# Side-chain preferences of a nanobody against a ribosomal RNA methyltransferase

The target is ribosomal RNA small subunit methyltransferase E from Chitinophagaceae.

Target sequence: MQLPFFYINNYSPGQKSMVLDENNSRHIVQVLRMETGERLHLTDGCGHLLTAIVTNPHKKHCEVAIEHSEFIPPAHPQITIAIALLKNASRFEWFLEKATEIGVHAIVPLITDRTEKIRTKTERLQNILVSALLQSRQVWLPQLPEPAKFTDFMNGPEWQTTPQKFIAHCLEHEKASLRQQSINNNTILLIGPEGDFTTNEIGAALENGYKAVTLGETRLRSETAGVVAAVLLCIK

Starting nanobody, numbered sequentially along its chain: QLQLVESGGGLVQAGGSLRLSCTASGSILSMGWFRQGPGKEREFVAYIFVKTGATYYADSVKGRFTISRDNAKNTLYLQMNSLKSEDTAVYYCAALPSKLYPFLVWGKGTRVTVSS

Structure prediction before any mutation:
């Protein structure tokens, strides 16, 4: 039997009680009809799993006492998938959902030379990540930064020192199989747009220490490639 | 960039004690210790949040290991008592520097060998 599981974004480690937001309060009190003394789980998406007891079942300001706080550290290695924004928003959103379920640590939307769409609805995408987090009962919300131009990502200091870096592309080239790579440290994998990366983009990645890889023998849509990559990198 | 330097590893007899240190070169939100035994995945040992002082331990080390921090020296400690052969591993310091970059930064590790 699993306790109801909710997301909170304002937990301070060591905190003993909370007032829940209106959305969680309505769900707990009105939908689930929970009463004083009933237990639930909370996560802050930053590694905490809380066991909490309802102390005041207020339908807008539900109060809970935190009975137990567990910290589950992020998985090692931490996997980043940098993937080009897709013209079809629902395919990109599907990828976000599945990558979250699989346990990807960060998803970086890229704006490449062949990327057609550059707008995102940040709040909507974050809600997709939270929903997938709760359904899969995880405690680490993937990072989803603002879209980055490919060149800015390549030059970004936070990514340059990542020990294992890969680029997946379809061009005729000598490529290693990602499946055969030993993934034992923090890893970035680049996935291109519908039209693939350009030769110049691939060249820049190689100059920055990325290794060219294939995900398999058949051609994959970008969002499918992203999920396959997530499985190959995250599941041992 | 944040750098972490571990020290204090070595050879120790079962039942003995050892203290690991990790010095950080910058701002830290939270820090912890992880370990990797031969042929095994890296696993959680202990963690501390700097602002609140909250601590967390893996079940396998509760009561035997104590994590602590010297704020003035920006140094993390792991006091390991009642050591067992199962504690043999490379011990890694890890830290989260800020909420904006929630990627663990890792030290190079220090080896602990517990002989029977």
């Amino acid at each position: 039997m699993q306790l109801p599981f909710f997301y909170i974004n304002n937990y301070s480690p060591g905190q003993k009680s909370m007032v829940l937001d209106e959305n969680n309060s309505r769900h707990i009190v009105q939908v689930l009809r929970m009463e004083t003394g009933e237990r639930l789980h909370l996560t802050d998406g930053c590694g905490h799993l809380l066991t909490a007891i309802v102390t005041n079942p207020h339908k807008k300001h539900c109060e809970v006492a935190i009975e137990h706080s567990e910290f589950i550290p992020p998985a090692h290695p931490q996997i980043t998938i940098a993937i080009a924004l897709l013209k079809n928003a629902s395919r990109f959103e599907w990828f976000l959902e599945k990558a979250t379920e699989i346990g990807v640590h960060a998803i970086v939307p890229l704006i490449t030379d062949r990327t057609e769409k550059i707008r995102t609805k940040t709040e909507r995408l974050q809600n997709i990540l939270v929903s997938a987090l709760l359904q899969s009962r995880q405690v680490w919300l993937p990072q989803l930064p603002e879209p980055a131009k490919f060149t800015d990502f390549m030059n970004g200091p936070e990514w340059q020192t990542t020990p294992q870096k890969f680029i997946a592309h379809c061009l005729e080239h000598e490529k290693a199989s990602l499946r055969q790579q030993s993934i034992n440290n923090n890893t970035i994998l680049l996935i291109g747009p519908e039209g693939d990366f350009t030769t110049n983009e691939i060249g820049a990645a190689l100059e920055n220490g990325y290794k060219a890889v294939t995900l398999g023998e058949t051609r994959l849509r970008s969002e499918t490639a992203g999920v396959v990559a997530a499985v190959l990198l995250c599941i041992k | 960039q944040l750098q972490l330097v571990e020290s204090g590893g070595g050879l120790v007899q079962a039942g003995g004690s050892l203290r690991l240190s990790c010095t950080a070169s910058g701002s830290i939100l939270s820090m912890g210790w992880f370990r990797q035994g031969p042929g095994k995945e890296r696993e959680f040992v202990a963690y501390i949040f700097v602002k609140t002082g909250a601590t967390y331990y893996a079940d396998s080390v509760k009561g035997r290991f104590t994590i602590s921090r010297d704020n003035a020296k920006n140094t993390l400690y792991l006091q390991m008592n009642s050591l067992k052969s199962e504690d043999t591993a490379v011990y890694y310091c890890a830290a989260l520097p800020s909420k904006l970059y929630p990627f663990l930064v890792w030290g190079k590790g220090t080896r602990v060998t517990v002989s029977s």

All structures and outcomes described here come from computational predictions of the interface, not from measurements.

## The surface around target Pro13 and Phe71

The first variant carries Phe49→Leu + Pro102→Ala. In the starting binder, Phe49 rests against target Pro13, His48 and Phe71, while Pro102 touches target Gln143 and forms a backbone hydrogen bond to target His105. Seemingly, the variant's predicted affinity is far lower than that of the starting design. No reliable binding arrangement emerges, and the loss cannot be assigned to either substitution. The starting sequence remains the best design so far.

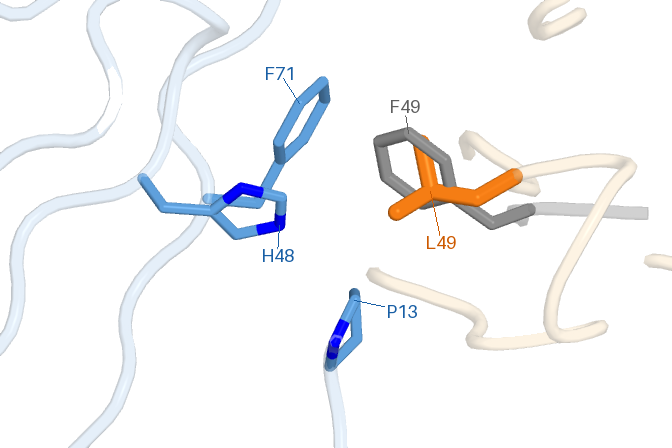
Phe49→Leu, with the old side chain in gray, the new one in orange, and target Pro13, His48 and Phe71 in blue. The close-ups each come from a single predicted structure, whose polar contacts are dashed; a bond that most other predictions lack is treated as absent in the text.

Thr52→Lys replaces a binder residue that lies against target Pro13 and hydrogen-bonds to its backbone. The modelled affinity probably sinks below that of the best design so far. Lys52 touches target Ser12 instead, and binder Tyr101 gains contact with target Trp159. A long, charged side chain may fit poorly beside this loop.

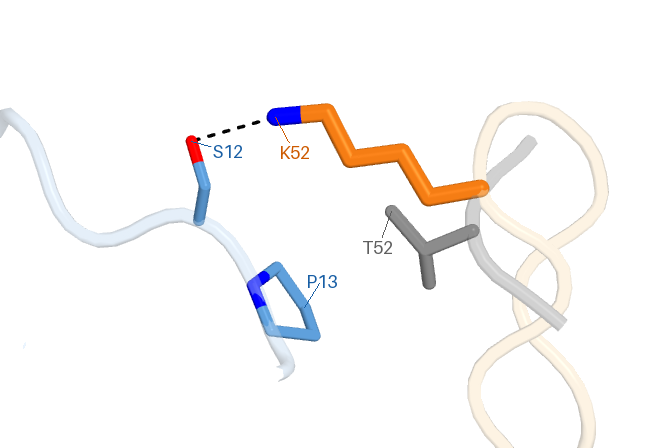
Thr52→Lys beside target Ser12 and Pro13.

Phe49→Met exchanges the binder ring that meets target Pro13, His48 and Phe71 for a flexible chain. In the prediction, this variant looks like a worse binder than the best design so far. Met49 keeps only target Phe71, and the hydrogen bonds from binder Thr52 to target Pro13 and from binder Tyr56 to target Ser69 disappear. The site probably suits a broad aromatic face better than a merely hydrophobic chain.

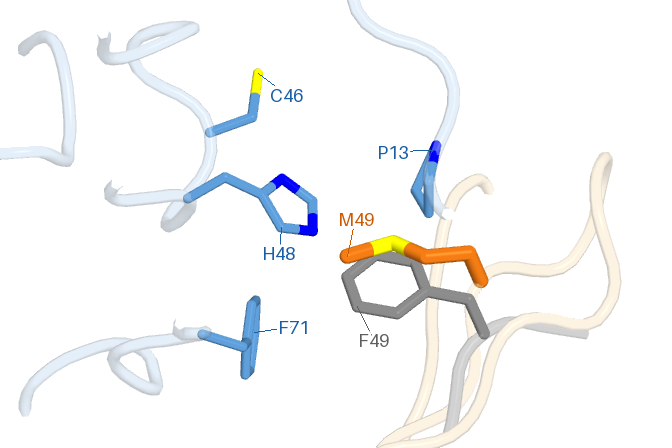
Phe49→Met with target Pro13, Cys46, His48 and Phe71.

## Contacts near target Trp159, Pro13 and Pro145

Phe103→Leu alters a binder residue that lies against target His105, Ala106 and Trp159. The substitution is predicted to help binding and is carried forward. Of those partners, Leu103 retains only Trp159. Binder Phe44 gains target Phe71, while binder Thr52 loses its hold on target Pro13 and binder Tyr56 its hydrogen bond to target Ser69. The smaller side chain may let the nanobody settle differently, although the contacts alone do not explain the gain.

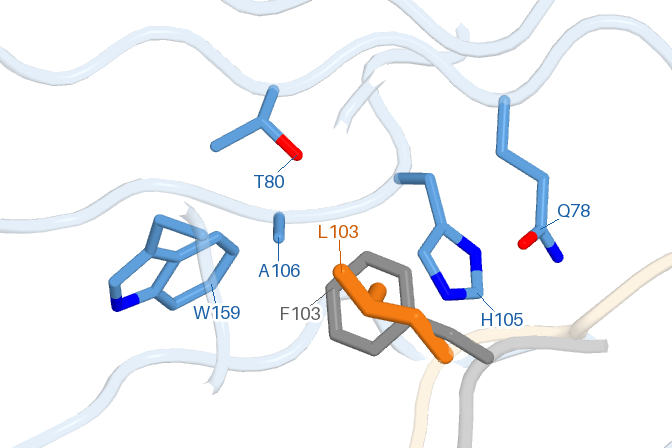
Phe103→Leu among target Gln78, Thr80, His105, Ala106 and Trp159.

Thr52→Asn changes a binder residue that now only grazes target Pro13. The computed affinity seems about the same as that of the best design so far, and threonine stays. Asn52 makes fuller contact with that proline, and binder Gln1 reaches target Thr161, but these additions apparently contribute little.

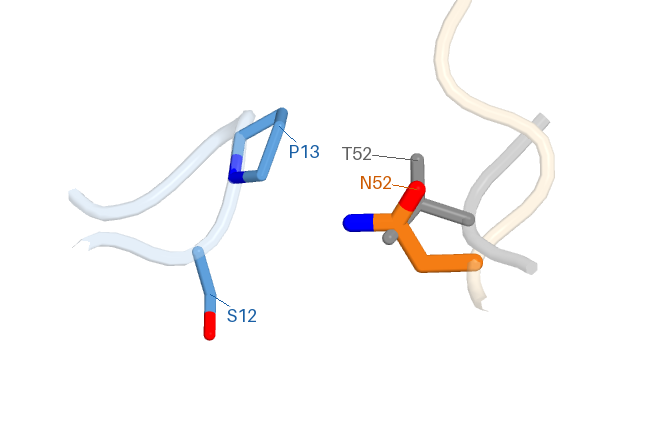
Thr52→Asn beside target Ser12 and Pro13.

Tyr101→Asp puts a short acidic side chain in place of a binder ring that leans on target Pro145. The predicted affinity probably falls far below that of the best design so far. Asp101 makes only marginal contact with target Gln143. The likely costs are lost ring packing and, possibly, a negative charge in the vicinity of target Glu158.

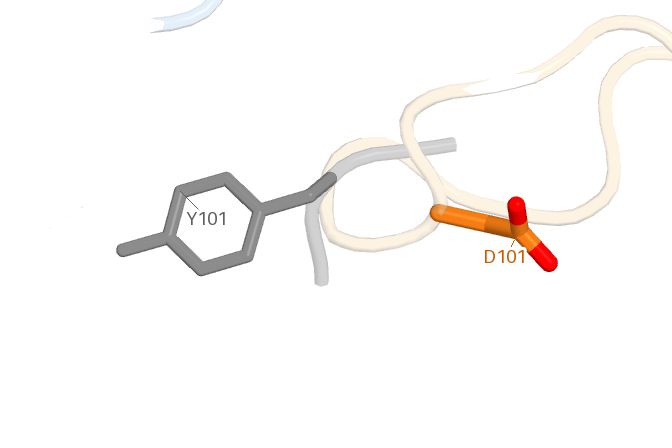
Tyr101→Asp, with the old binder superimposed on the new pose and no target residue near enough to be drawn.

## The patches at target Pro74 and His48

Leu104→Tyr enlarges a binder residue that sits against target Pro74 and makes backbone hydrogen bonds to target Gln78 and Asn186. As modelled, the variant looks like a weaker binder than the best design so far. Tyr104 preserves the hydrogen bonds but loses the proline contact, suggesting that the ring cannot sit where leucine does.

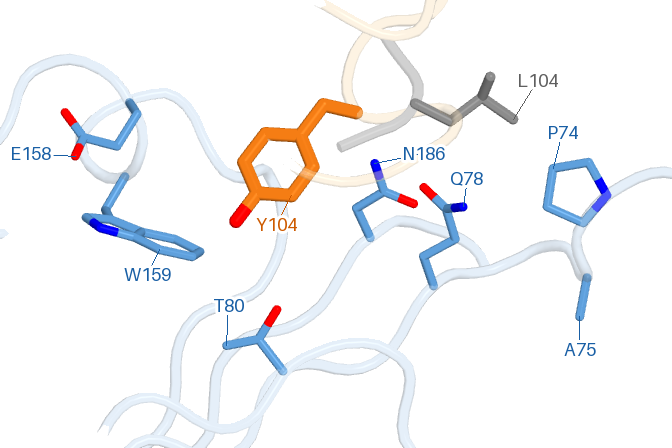
Leu104→Tyr with nearby target residues, including Pro74, Gln78 and Asn186.

Tyr56→Gln replaces the binder side chain that hydrogen-bonds to target His48 and rests on target Phe71. The substitution is expected to hurt binding severely. The complex cannot be modelled with confidence, so no new contacts can be described. Glutamine can form hydrogen bonds, but it presumably cannot replace the ring against the target's phenylalanine.

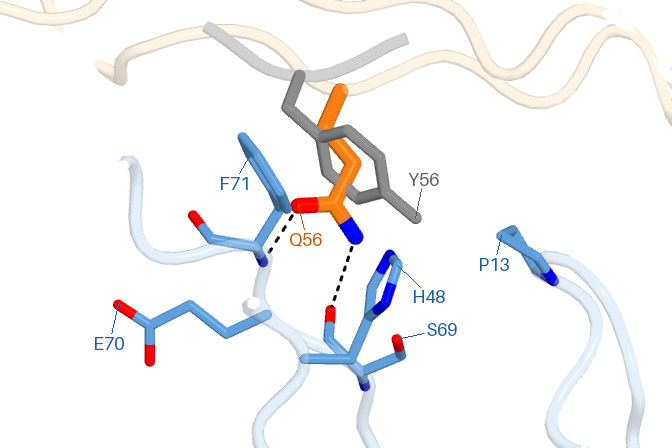
Tyr56→Gln with target Pro13, His48, Ser69, Glu70 and Phe71.

Leu104→Phe returns to the binder leucine that contacts target Pro74 and bonds through its backbone to target Gln78 and Asn186. The predicted affinity appears far lower than that of the best design so far. Phe104 touches target Pro74 and Trp140, but its backbone hydrogen bonds are gone, and binder Trp106 leaves target His76. Restored hydrogen bonds from binder Thr52 and Tyr56 do not compensate. Both aromatic replacements may be too bulky, with phenylalanine perhaps costing more because it also disturbs the backbone anchoring.

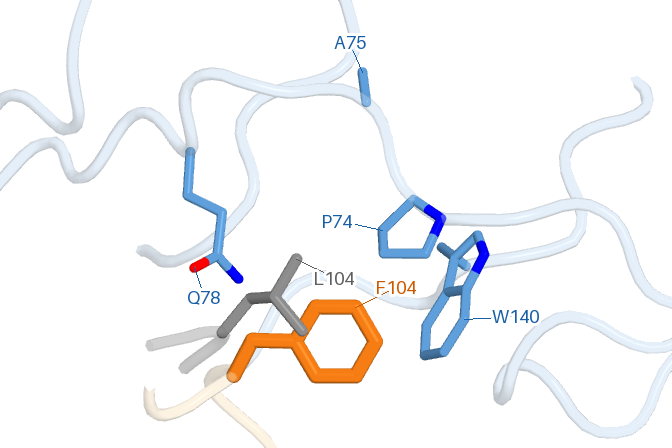
Leu104→Phe among target Pro74, Ala75, Gln78 and Trp140.

Tyr56→Phe removes the hydroxyl from the binder residue that bonds to target His48 and contacts target Phe71. The computed affinity probably drops below that of the best design so far. Phe56 keeps target Phe71 and adds target Pro13, but cannot form the hydrogen bond. The loss is milder than with glutamine, which suggests that both ring and hydroxyl contribute.

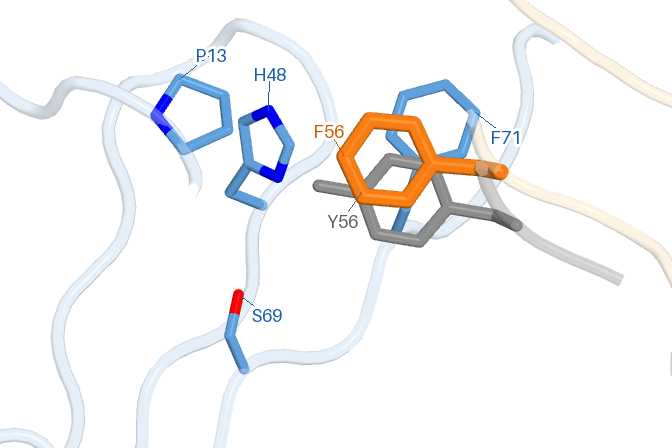
Tyr56→Phe with target Pro13, His48, Ser69 and Phe71.

## The regions around target Gln143 and Phe71

Thr52→Ser + Pro102→Arg alters the binder threonine that skims target Pro13 and the binder proline that touches target Gln143. In the prediction, this variant looks like a better binder than the best design so far, and both substitutions are retained alongside Leu103. Ser52 settles against target Pro13, Arg102 adds a backbone hydrogen bond to its contact with target Gln143, and binder Phe34 shifts from target Pro73 to Pro74. Replacing proline may free the backbone to make that bond, but neither substitution is tested alone, so neither can take the credit.

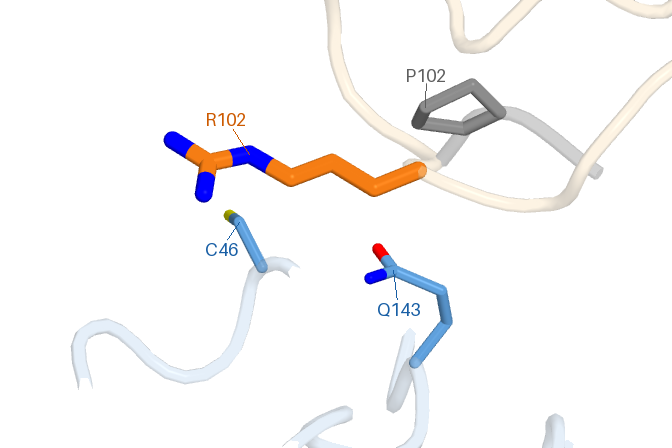
Pro102→Arg beside target Cys46 and Gln143.

Tyr56→Val + Arg102→Gly shortens the binder tyrosine that engages target His48 and Phe71 and the binder arginine that holds target Gln143. Together, the substitutions are predicted to hurt binding greatly. Val56 keeps target Phe71 without the histidine bond, and Gly102 only brushes target Gln78, Leu141 and Gln143. Binder Phe44 and Tyr47 also lose target Phe71 and Pro74, respectively. The result agrees with the other replacements of Tyr56, although a more flexible loop at glycine may also contribute.

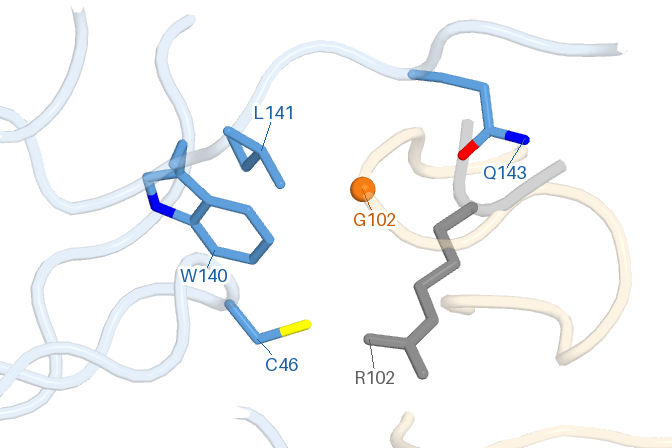
Arg102→Gly with target Cys46, Trp140, Leu141 and Gln143.

Tyr47→Ala removes a binder ring that spans target Phe71 and Pro74. Seemingly, the modelled affinity is lower than that of the best design so far. Ala47 reaches only the phenylalanine, and binder Arg42 loses a hydrogen bond to target His76, although binder Ser52 gains one to the backbone of target Pro13. The tyrosine probably helps by bridging the target's strand and adjoining loop.

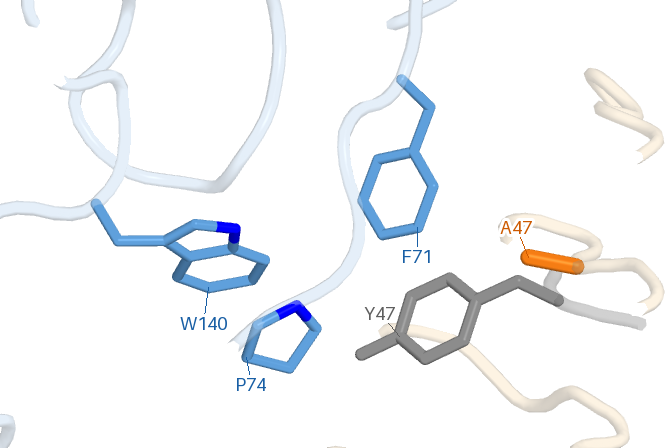
Tyr47→Ala with target Phe71, Pro74 and Trp140.

Phe49→Gln + Arg102→Gln replaces the binder ring lying on target His48 and Phe71 and the binder arginine bonded through its backbone to target Gln143. The predicted affinity probably sinks far below that of the best design so far. No dependable model of the complex results. A need for aromatic packing at binder position 49 would fit the leucine and methionine variants too, but the two substitutions here cannot be separated.

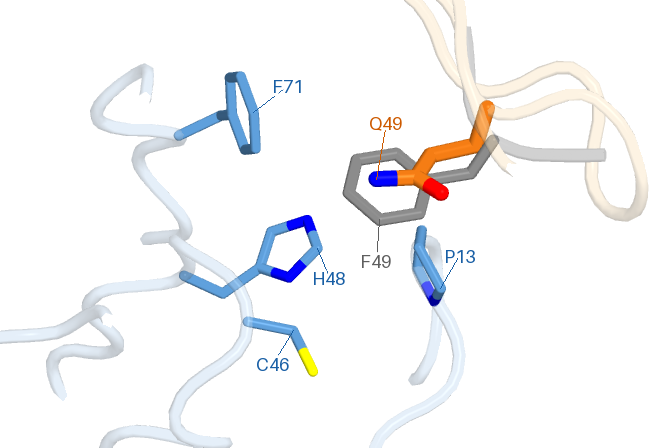
Phe49→Gln with target Pro13, Cys46, His48 and Phe71.

Leu100→Pro changes a binder loop residue that scarcely reaches target Gln143. As computed, the variant looks like a stronger binder than the best design so far, and the substitution is kept. Pro100 makes only glancing contact with target Glu158, so direct contacts do not explain the gain. Proline may instead restrain the loop in a shape that suits its neighbours.

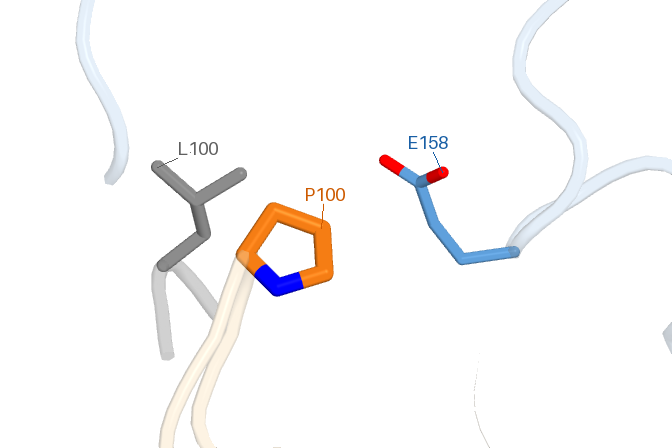
Leu100→Pro near target Glu158, with the old binder superimposed on the new pose.

## The interface as a whole

The best design overall carries Thr52→Ser + Leu100→Pro + Pro102→Arg + Phe103→Leu. It is predicted to bind far better than the starting nanobody, and its interface is modelled with confidence.

Final sequence: QLQLVESGGGLVQAGGSLRLSCTASGSILSMGWFRQGPGKEREFVAYIFVKSGATYYADSVKGRFTISRDNAKNTLYLQMNSLKSEDTAVYYCAALPSKPYRLLVWGKGTRVTVSS

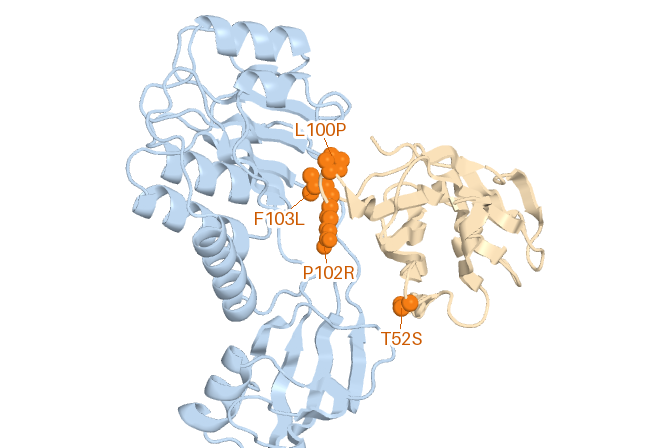
The final complex, with the target in pale blue, the binder in pale orange and the side chains that differ from the start as orange spheres.

The predictions favor an aromatic binder surface over target His48, Phe71 and Pro74, built from Tyr47, Phe49 and Tyr56, whose hydroxyl bonds to the histidine. Binder Phe34, Arg42, Phe44 and Trp106 extend the interface along the target's stretch from Phe71 to His76, although no variant tests them. Beside target Pro13, binder position 52 tolerates small, neutral polar residues.

In the binder's long loop, the predictions favor proline at 100, tyrosine at 101 against target Pro145, leucine at 103 against target Trp159, and leucine at 104, which covers target Pro74 while its backbone bonds to target Asn186. Arginine at 102, facing target Gln143, is supported only in combination with serine at 52. They argue against removing the binder's rings at 47, 49 or 56, dropping the hydroxyl at 56, placing lysine at 52 or aspartate at 101, and using the bulkier aromatic residues tried at 103 and 104.